Target: a bacterial DUF465 domain-containing protein.

Target sequence: MENYSAEHNELVNQLRALYKKHRELDNFIVQRYNEYAPNEEIVRLKTKKLWYKDEIHRLETNLRTLA

Starting minibinder sequence: MAKKSSSSSSDLMAIIDMPTALWRFIDDLLDGGDGYDSEKAAAAKAEMVAQFKSALEEFKDNASDSNKKLIENLIEMVEDL

This is the structural model for those sequences.
């Protein structure tokens, strides 16, 4: 299986998008923390960050399976 | 199995594993903890990104034409981390 495929490229592009969204959310959490946002908001944002991390792991697994 | 150069799926897995491991390293680094230093974290990130990009360029030089396209996409991903 030596042929790089459109499927590999699509998964990489999806990973790139999720890595970007995860980083943006991480930066937003820092900003909100420094602005003294309520703890309930910080917890909700960190929960959303975990969802991105789970999706990233799922896509990484799919990409490795294609390899 | 470790040295199937022309059609080895292990080469693809290594190429894919490098930027995904780098992302996890950066995520752990930026999560911080006791002793977090944003300047040191940024410097460590920049150094690791440069090293992984250089390693991917070396893989690209020896890769099949189809794998070169994947590696180019992964280098762009590393640049954006």
């Amino acid at each position: 299986m030596e042929n790089y495929s459109a499927e590999h490229n699509e998964l990489v592009n999806q990973l790139r998008a999720l890595y970007k969204k995860h980083r943006e959310l991480d930066n937003f959490i820092v900003q909100r923390y420094n602005e003294y946002a309520p703890n309930e908001e910080i917890v909700r944002l960190k929960t959303k960050k975990l969802w991105y991390k789970d999706e990233i792991h799922r896509l990484e697994t799919n990409l490795r399976t294609l390899a | 199995m470790a040295k199937k150069s022309s059609s080895s799926s292990s080469d693809l897995m290594a190429i894919i594993d490098m930027p995904t491991a780098l992302w996890r390293f950066i995520d752990d680094l930026l999560d911080g903890g006791d002793g977090y230093d944003s300047e040191k974290a940024a410097a460590a990130k920049a150094e690791m990104v440069a090293q992984f990009k250089s390693a991917l360029e070396e893989f690209k030089d020896n890769a099949s034409d189809s794998n070169k396209k994947l590696i180019e996409n992964l280098i762009e991903m590393v640049e954006d981390l």

All structures, and every gain, loss or lack of effect described here, are computational estimates rather than measurements.

## Variant 1

Changing L to M at position 12, K to V at 69, N to L at 73 and L to Q at 81 was predicted to destabilize the complex greatly. No reliable pose emerged. Binder N73 had hydrogen-bonded to target N9, N13 and R16, which leucine's side chain cannot do, making this one plausible cause.

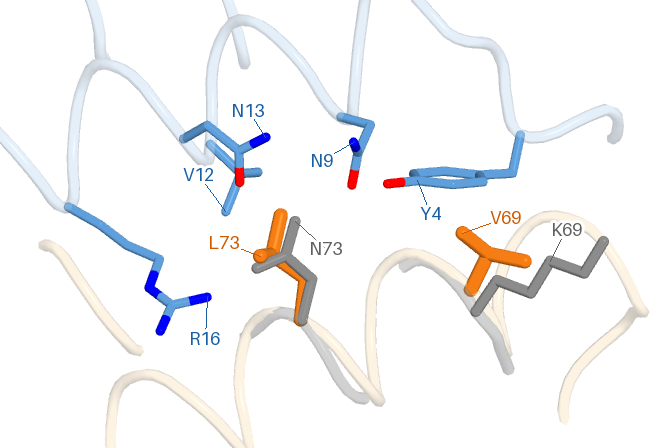
N to L at 73 and K to V at 69 on the earlier pose, with old side chains gray, new ones orange and target residues, including N9, N13 and R16, blue. These views use one predicted model apiece and draw its polar contacts as dashes; a bond that most other predictions lack is treated as absent in the text.

## Variant 2

S to L at position 6, K to L at 45, L to F at 74 and E to I at 76 were predicted to destabilize the complex severely. The binder's placement became uncertain. Losing E76's salt bridge to target R16, or enlarging the side chain against target V12, may have contributed.

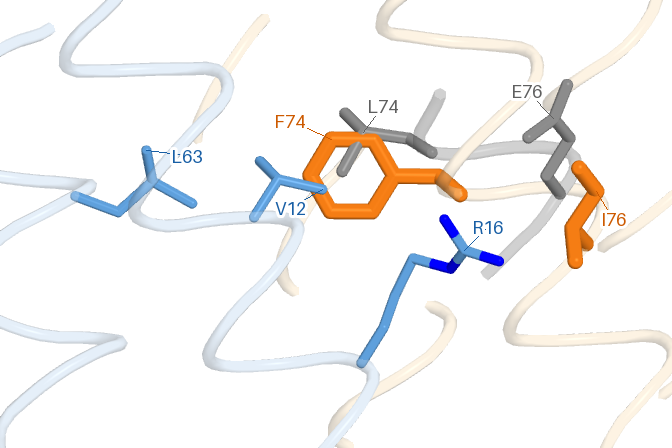
L to F at 74 and E to I at 76, with target V12 and R16.

## Variant 3

Together, T to I at position 20, W to K at 23 and I to V at 26 were predicted to stabilize the complex. On the first helix, I20 kept threonine's packing against target E60 and replaced its hydrogen bond to target R64 with packing, plausibly using the nonpolar stems of these charged residues. Binder K23 stayed against target Y19 and traded tryptophan's packing on target H22 and I56 for a hydrogen bond to H22. Binder V26 made no lasting contact, and D27 lost its salt bridge to target K53. This variant became the reference.

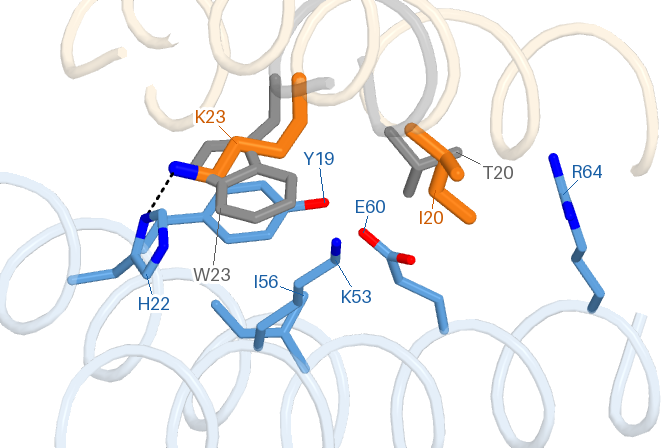
W to K at 23 and T to I at 20, with target Y19, H22, E60 and R64.

## Variant 4

P to V at position 19, L to Y at 74, M to T at 77 and D to A at 80 were predicted to stabilize the complex greatly. On the third helix, Y74 retained leucine's contact with target V12 and added packing and a hydrogen bond to target H8. The smaller T77 left target V12 but still lay against target L15, R16 and Y19, now hydrogen-bonding to R16. Binder A80 exchanged a salt bridge to target R16 for packing on target K20, while V19, like proline, only grazed target Y19.

Side chains that both pack and hydrogen-bond may suit this partly polar surface, although no change was isolated. All four were carried into the new reference.

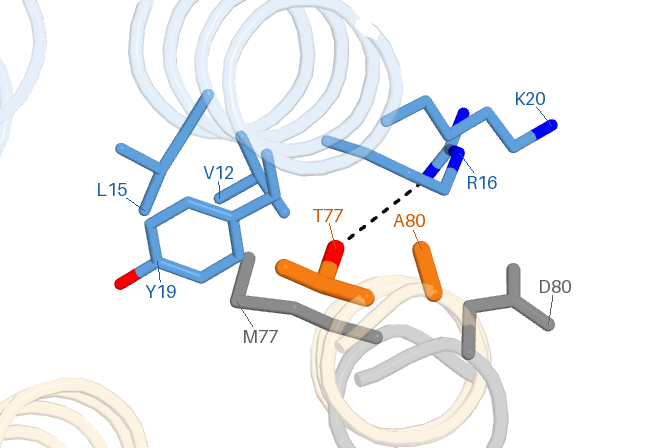
M to T at 77 and D to A at 80, with target L15, R16, Y19 and K20.

## Variant 5

Strong destabilization was predicted for I to V at position 16, N to R at 73 and Y to F at 74. No dependable pose was found. Arginine may have disrupted binder N73's hydrogen bonds and repelled target R16, while phenylalanine lacked the hydroxyl to bond with target H8.

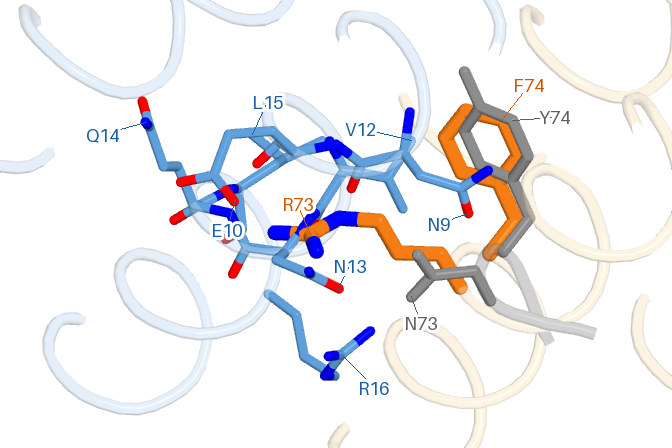
N to R at 73 and Y to F at 74 on the earlier pose, with target N9, V12 and R16.

## Variant 6

S to H at position 9, D to Q at 17, N to T at 73 and Y to L at 74 were predicted to destabilize the complex sharply. The new contacts were unresolved. Glutamine could not preserve D17's salt bridge to target R64, and threonine was perhaps too short to replace N73.

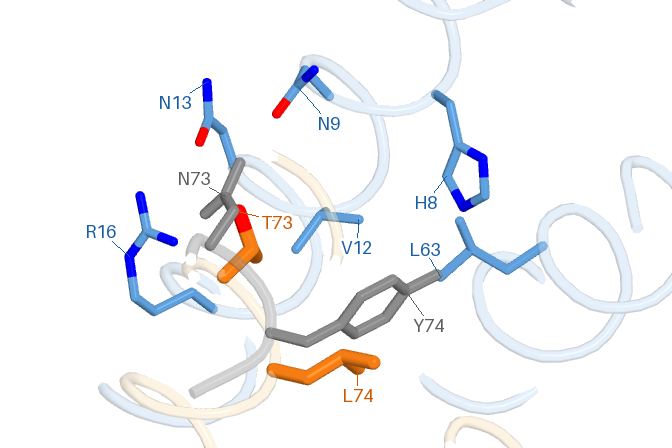
N to T at 73 and Y to L at 74 on the earlier pose, with target H8, N9 and N13.

## Variant 7

With L to Q at position 70, E to S at 76, T to E at 77 and L to Y at 81, the complex was predicted to be greatly destabilized. The binder could not be placed reliably. Possible costs included a charge beside hydrophobic target L15 and removal of E76's salt bridge to target R16.

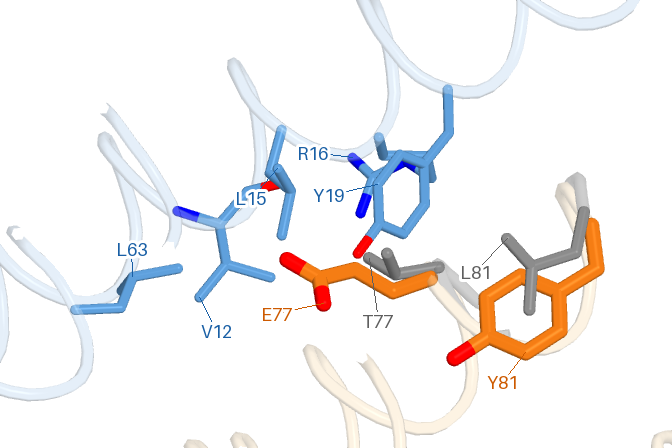
T to E at 77 and L to Y at 81 on the earlier pose, with target L15, R16 and Y19.

## Variant 8

I to Q at position 20, K to Y at 23, D to Q at 27 and E to W at 76 were predicted to destabilize the complex. Binder Q20 hydrogen-bonded to target E60 and R64, Y23 packed against target Y19, H22 and I56, and Q27 met target K53. However, W76 only brushed target R16, and binder R24 lost its bonds to target H57 and E60. The lost salt bridges may have outweighed the gains.

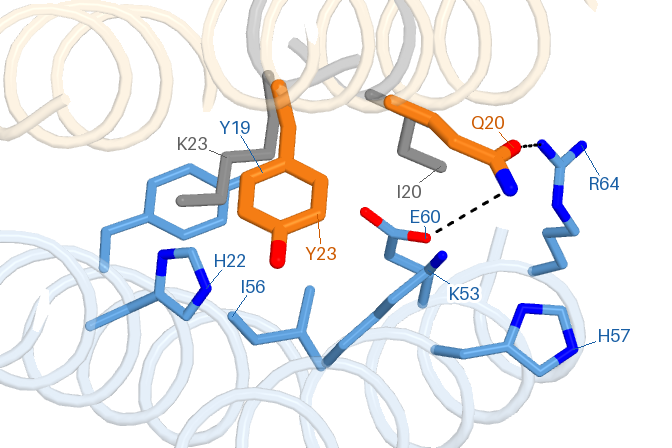
K to Y at 23 and I to Q at 20, with target Y19, H22, E60 and R64.

## Variant 9

Changing D to E at position 17, L to Q at 70 and L to E at 81 was predicted to destabilize the complex substantially. No clear pose resulted. Binder L70 had rested against target H8 and N9, and L81 against target Y19, so polar replacements may have loosened both patches.

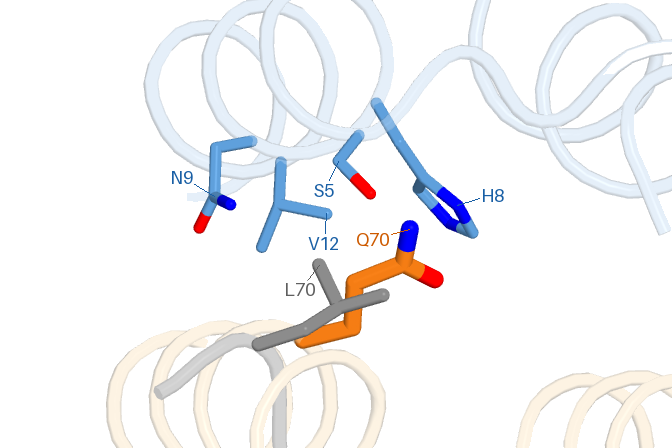
L to Q at 70 on the earlier pose, with target H8 and N9.

## Variant 10

R to Y at position 24, D to E at 31, T to W at 77 and A to S at 80 brought a large predicted destabilization. Binder Y24 hydrogen-bonded to target E60 but lacked arginine's salt bridge there and its contact with target H57. Binder W77 packed broadly without threonine's hydrogen bond to target R16, and S80 left target K20. The added aromatic bulk apparently did not compensate.

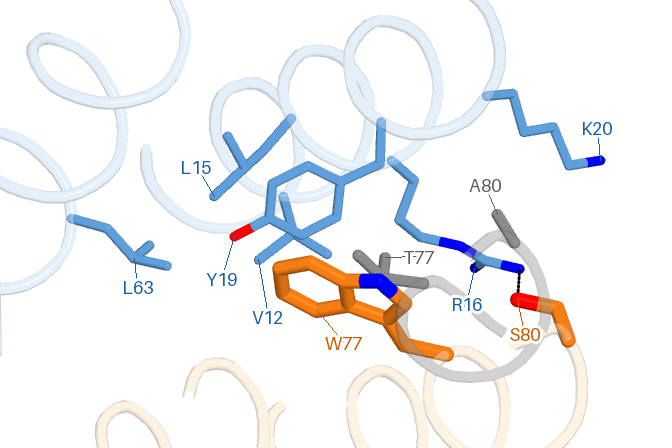
T to W at 77 and A to S at 80, with target R16, Y19 and K20.

## Variant 11

D to M at position 17, K to F at 23 and K to R at 60 were predicted to destabilize the complex greatly. The binder shifted, with M17 lying against target E60 and L63 and F23 making no persistent contact. Losing the salt bridge to target R64 and the hydrogen bond to target H22 may have let the first helix slide.

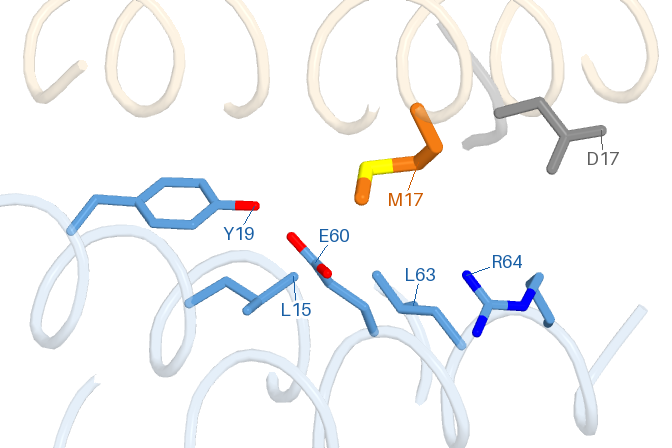
D to M at 17, with target E60, L63 and R64.

## Variant 12

For V to A at position 19, I to M at 20, D to I at 27 and N to Q at 73, the prediction was severe destabilization. No trustworthy pose showed why. Glutamine kept N73's amide, but its extra length may have misaligned the bonds to target N9, N13 and R16.

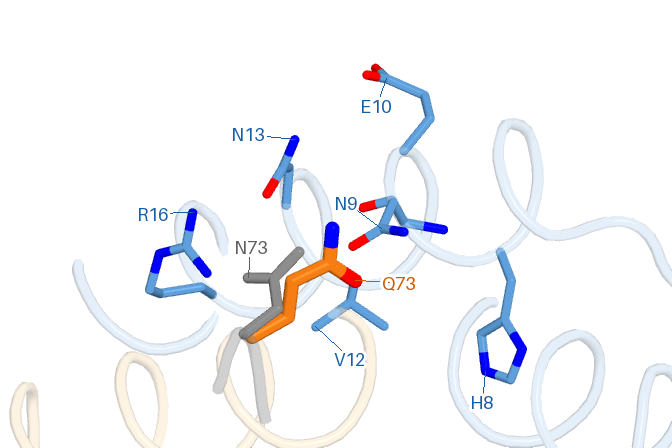
N to Q at 73 on the earlier pose, with target N9, N13 and R16.

## Variant 13

V to W at position 19, K to M at 23 and T to W at 77 were predicted to destabilize the complex. In a shifted pose, binder W19 covered target V12, L15, R16 and L63, while W77 met target N9, V12 and R16. Binder M23 retained target Y19 but lost the hydrogen bond to target H22. The bulky tryptophans may have forced the rearrangement.

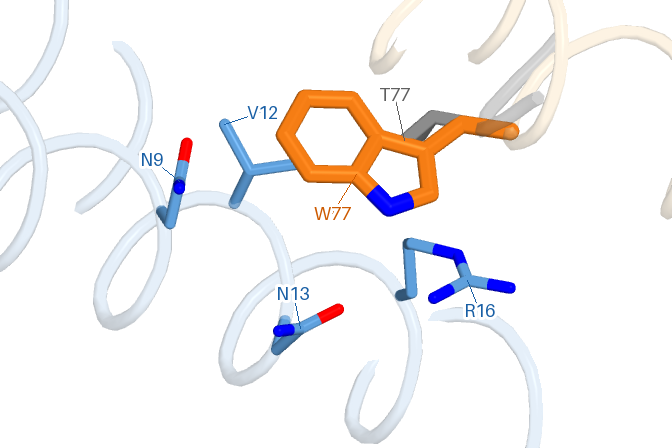
T to W at 77, with the old binder laid onto the new pose beside target N9, V12 and R16.

## Variant 14

Combining V to M at position 19, A to D at 80 and L to F at 81 was predicted to destabilize the complex strongly. Binder M19 and F81 packed against target Y19. Binder D80 regained its salt bridge to target R16, while T77 and the N73 backbone lost their hydrogen bonds to it. Competition for that arginine is possible, though the contacts hardly explain so large an effect.

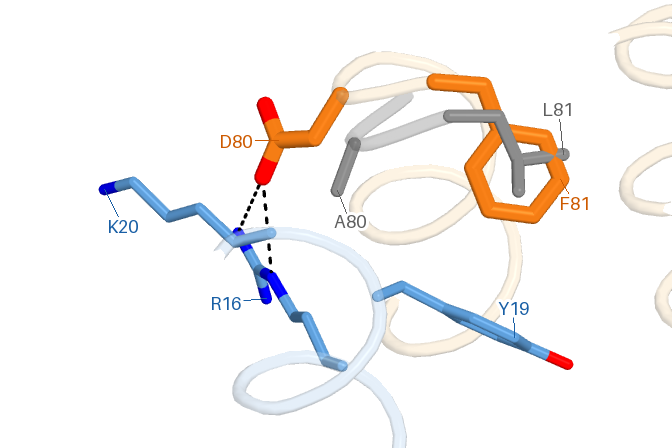
A to D at 80 and L to F at 81, with target R16, Y19 and K20.

## Variant 15

I to E at position 16, D to Q at 27, T to L at 77 and A to Q at 80 were predicted to destabilize the complex severely. The pose was undetermined. Glutamate probably fitted poorly where I16 had touched target L63, and leucine lacked T77's hydroxyl for bonding to target R16.

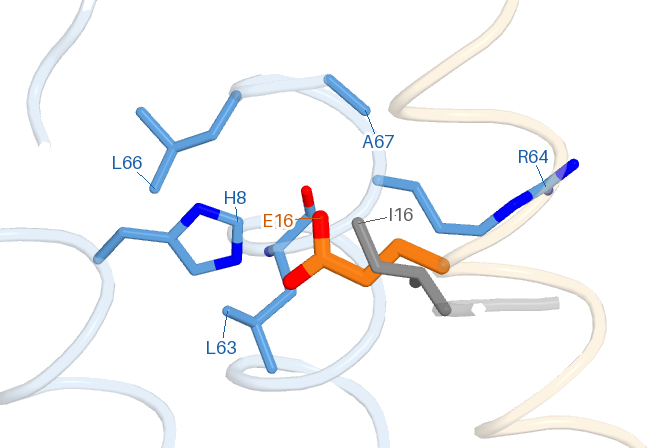
I to E at 16 on the earlier pose, with target L63 and R64.

## Variant 16

A large destabilization was predicted for L to V at position 12, M to G at 13, I to R at 20 and A to K at 80. No convincing arrangement emerged. Glycine removed the side chain touching target A67 and may have weakened the helix, while the new positive charges could have repelled target R64 and K20.

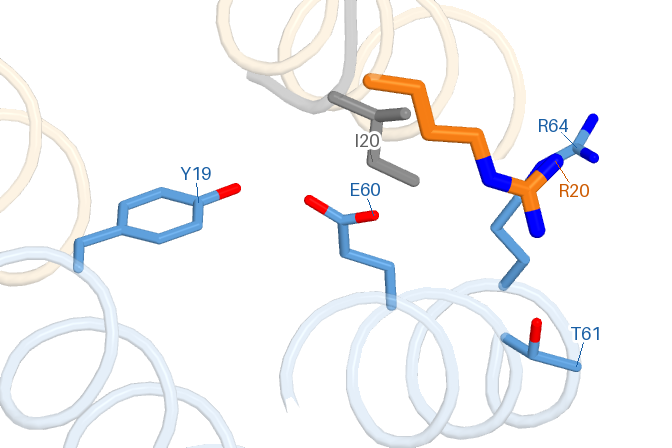
I to R at 20 on the earlier pose, with target E60 and R64.

## Variant 17

K to W at position 23, N to E at 73, A to E at 80 and L to I at 81 were predicted to destabilize the complex greatly. Binder W23 recovered its original packing, and E73 formed a salt bridge to target R16. These apparently could not offset the lost hydrogen bonds to target N9, N13 and R23, or binder R24's lost bonds to target H57 and E60.

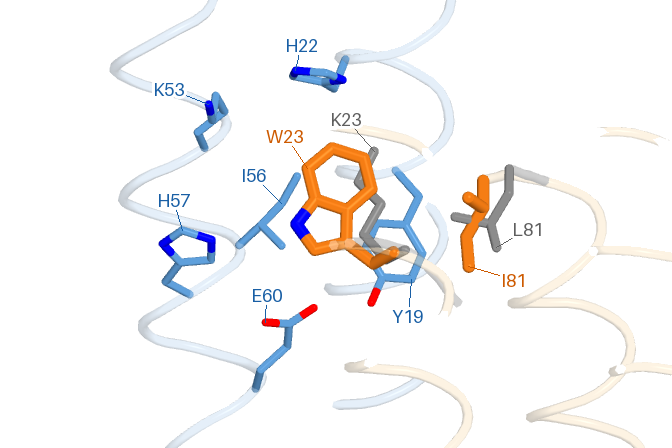
K to W at 23 and L to I at 81, with target Y19, H22 and I56.

## Variant 18

I to V at position 16, D to E at 31 and N to S at 67 were predicted to leave stability essentially unchanged. Binder V16 preserved packing against target L63 and R64, and position 67 still made no regular contact. Binder E31 lost both a salt bridge to target K49 and an unfavorable approach to target D26, effects that may have cancelled. The reference was retained.

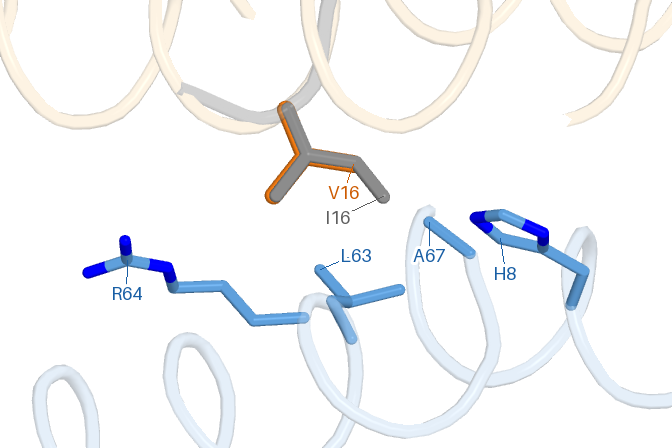
I to V at 16, with target L63 and R64.

## What the predictions favor

The best design was variant 4, which included the changes of variant 3 and was predicted to form a far more stable complex than the start.

Final sequence: MAKKSSSSSSDLMAIIDMVIALKRFVDDLLDGGDGYDSEKAAAAKAEMVAQFKSALEEFKDNASDSNKKLIENYIETVEAL

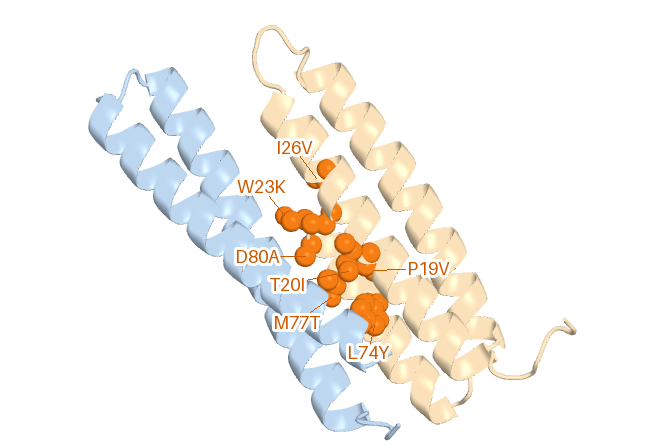
The final complex, with the target pale blue, the binder pale orange and side chains differing from the start as orange spheres.

Because changes always came in groups, preferences at single positions are inferences. Along the binder's third helix and tail, the predictions favor packing combined with well-placed hydrogen bonds: N73 for target N9, N13 and R16, Y74 for target H8 and V12, and compact T77 for target L15, R16 and Y19. Around these, they favor acidic E76 beside target R16, small A80, and leucines at 70 and 81.

On the first helix, they favor branched hydrophobic residues at 16 and 20 against target E60, L63 and R64, with valine tolerated at 16. Charged partners complete the interface: D17 for target R64, K23 for target H22, and R24 for target H57 and E60.

The predictions argue against replacing binder N73, enlarging 77 or 80, putting aromatics at 23, or charging 16 or 20. Variants that added bulk or salt bridges at the expense of the final design's hydrogen bonds were repeatedly predicted to destabilize the complex.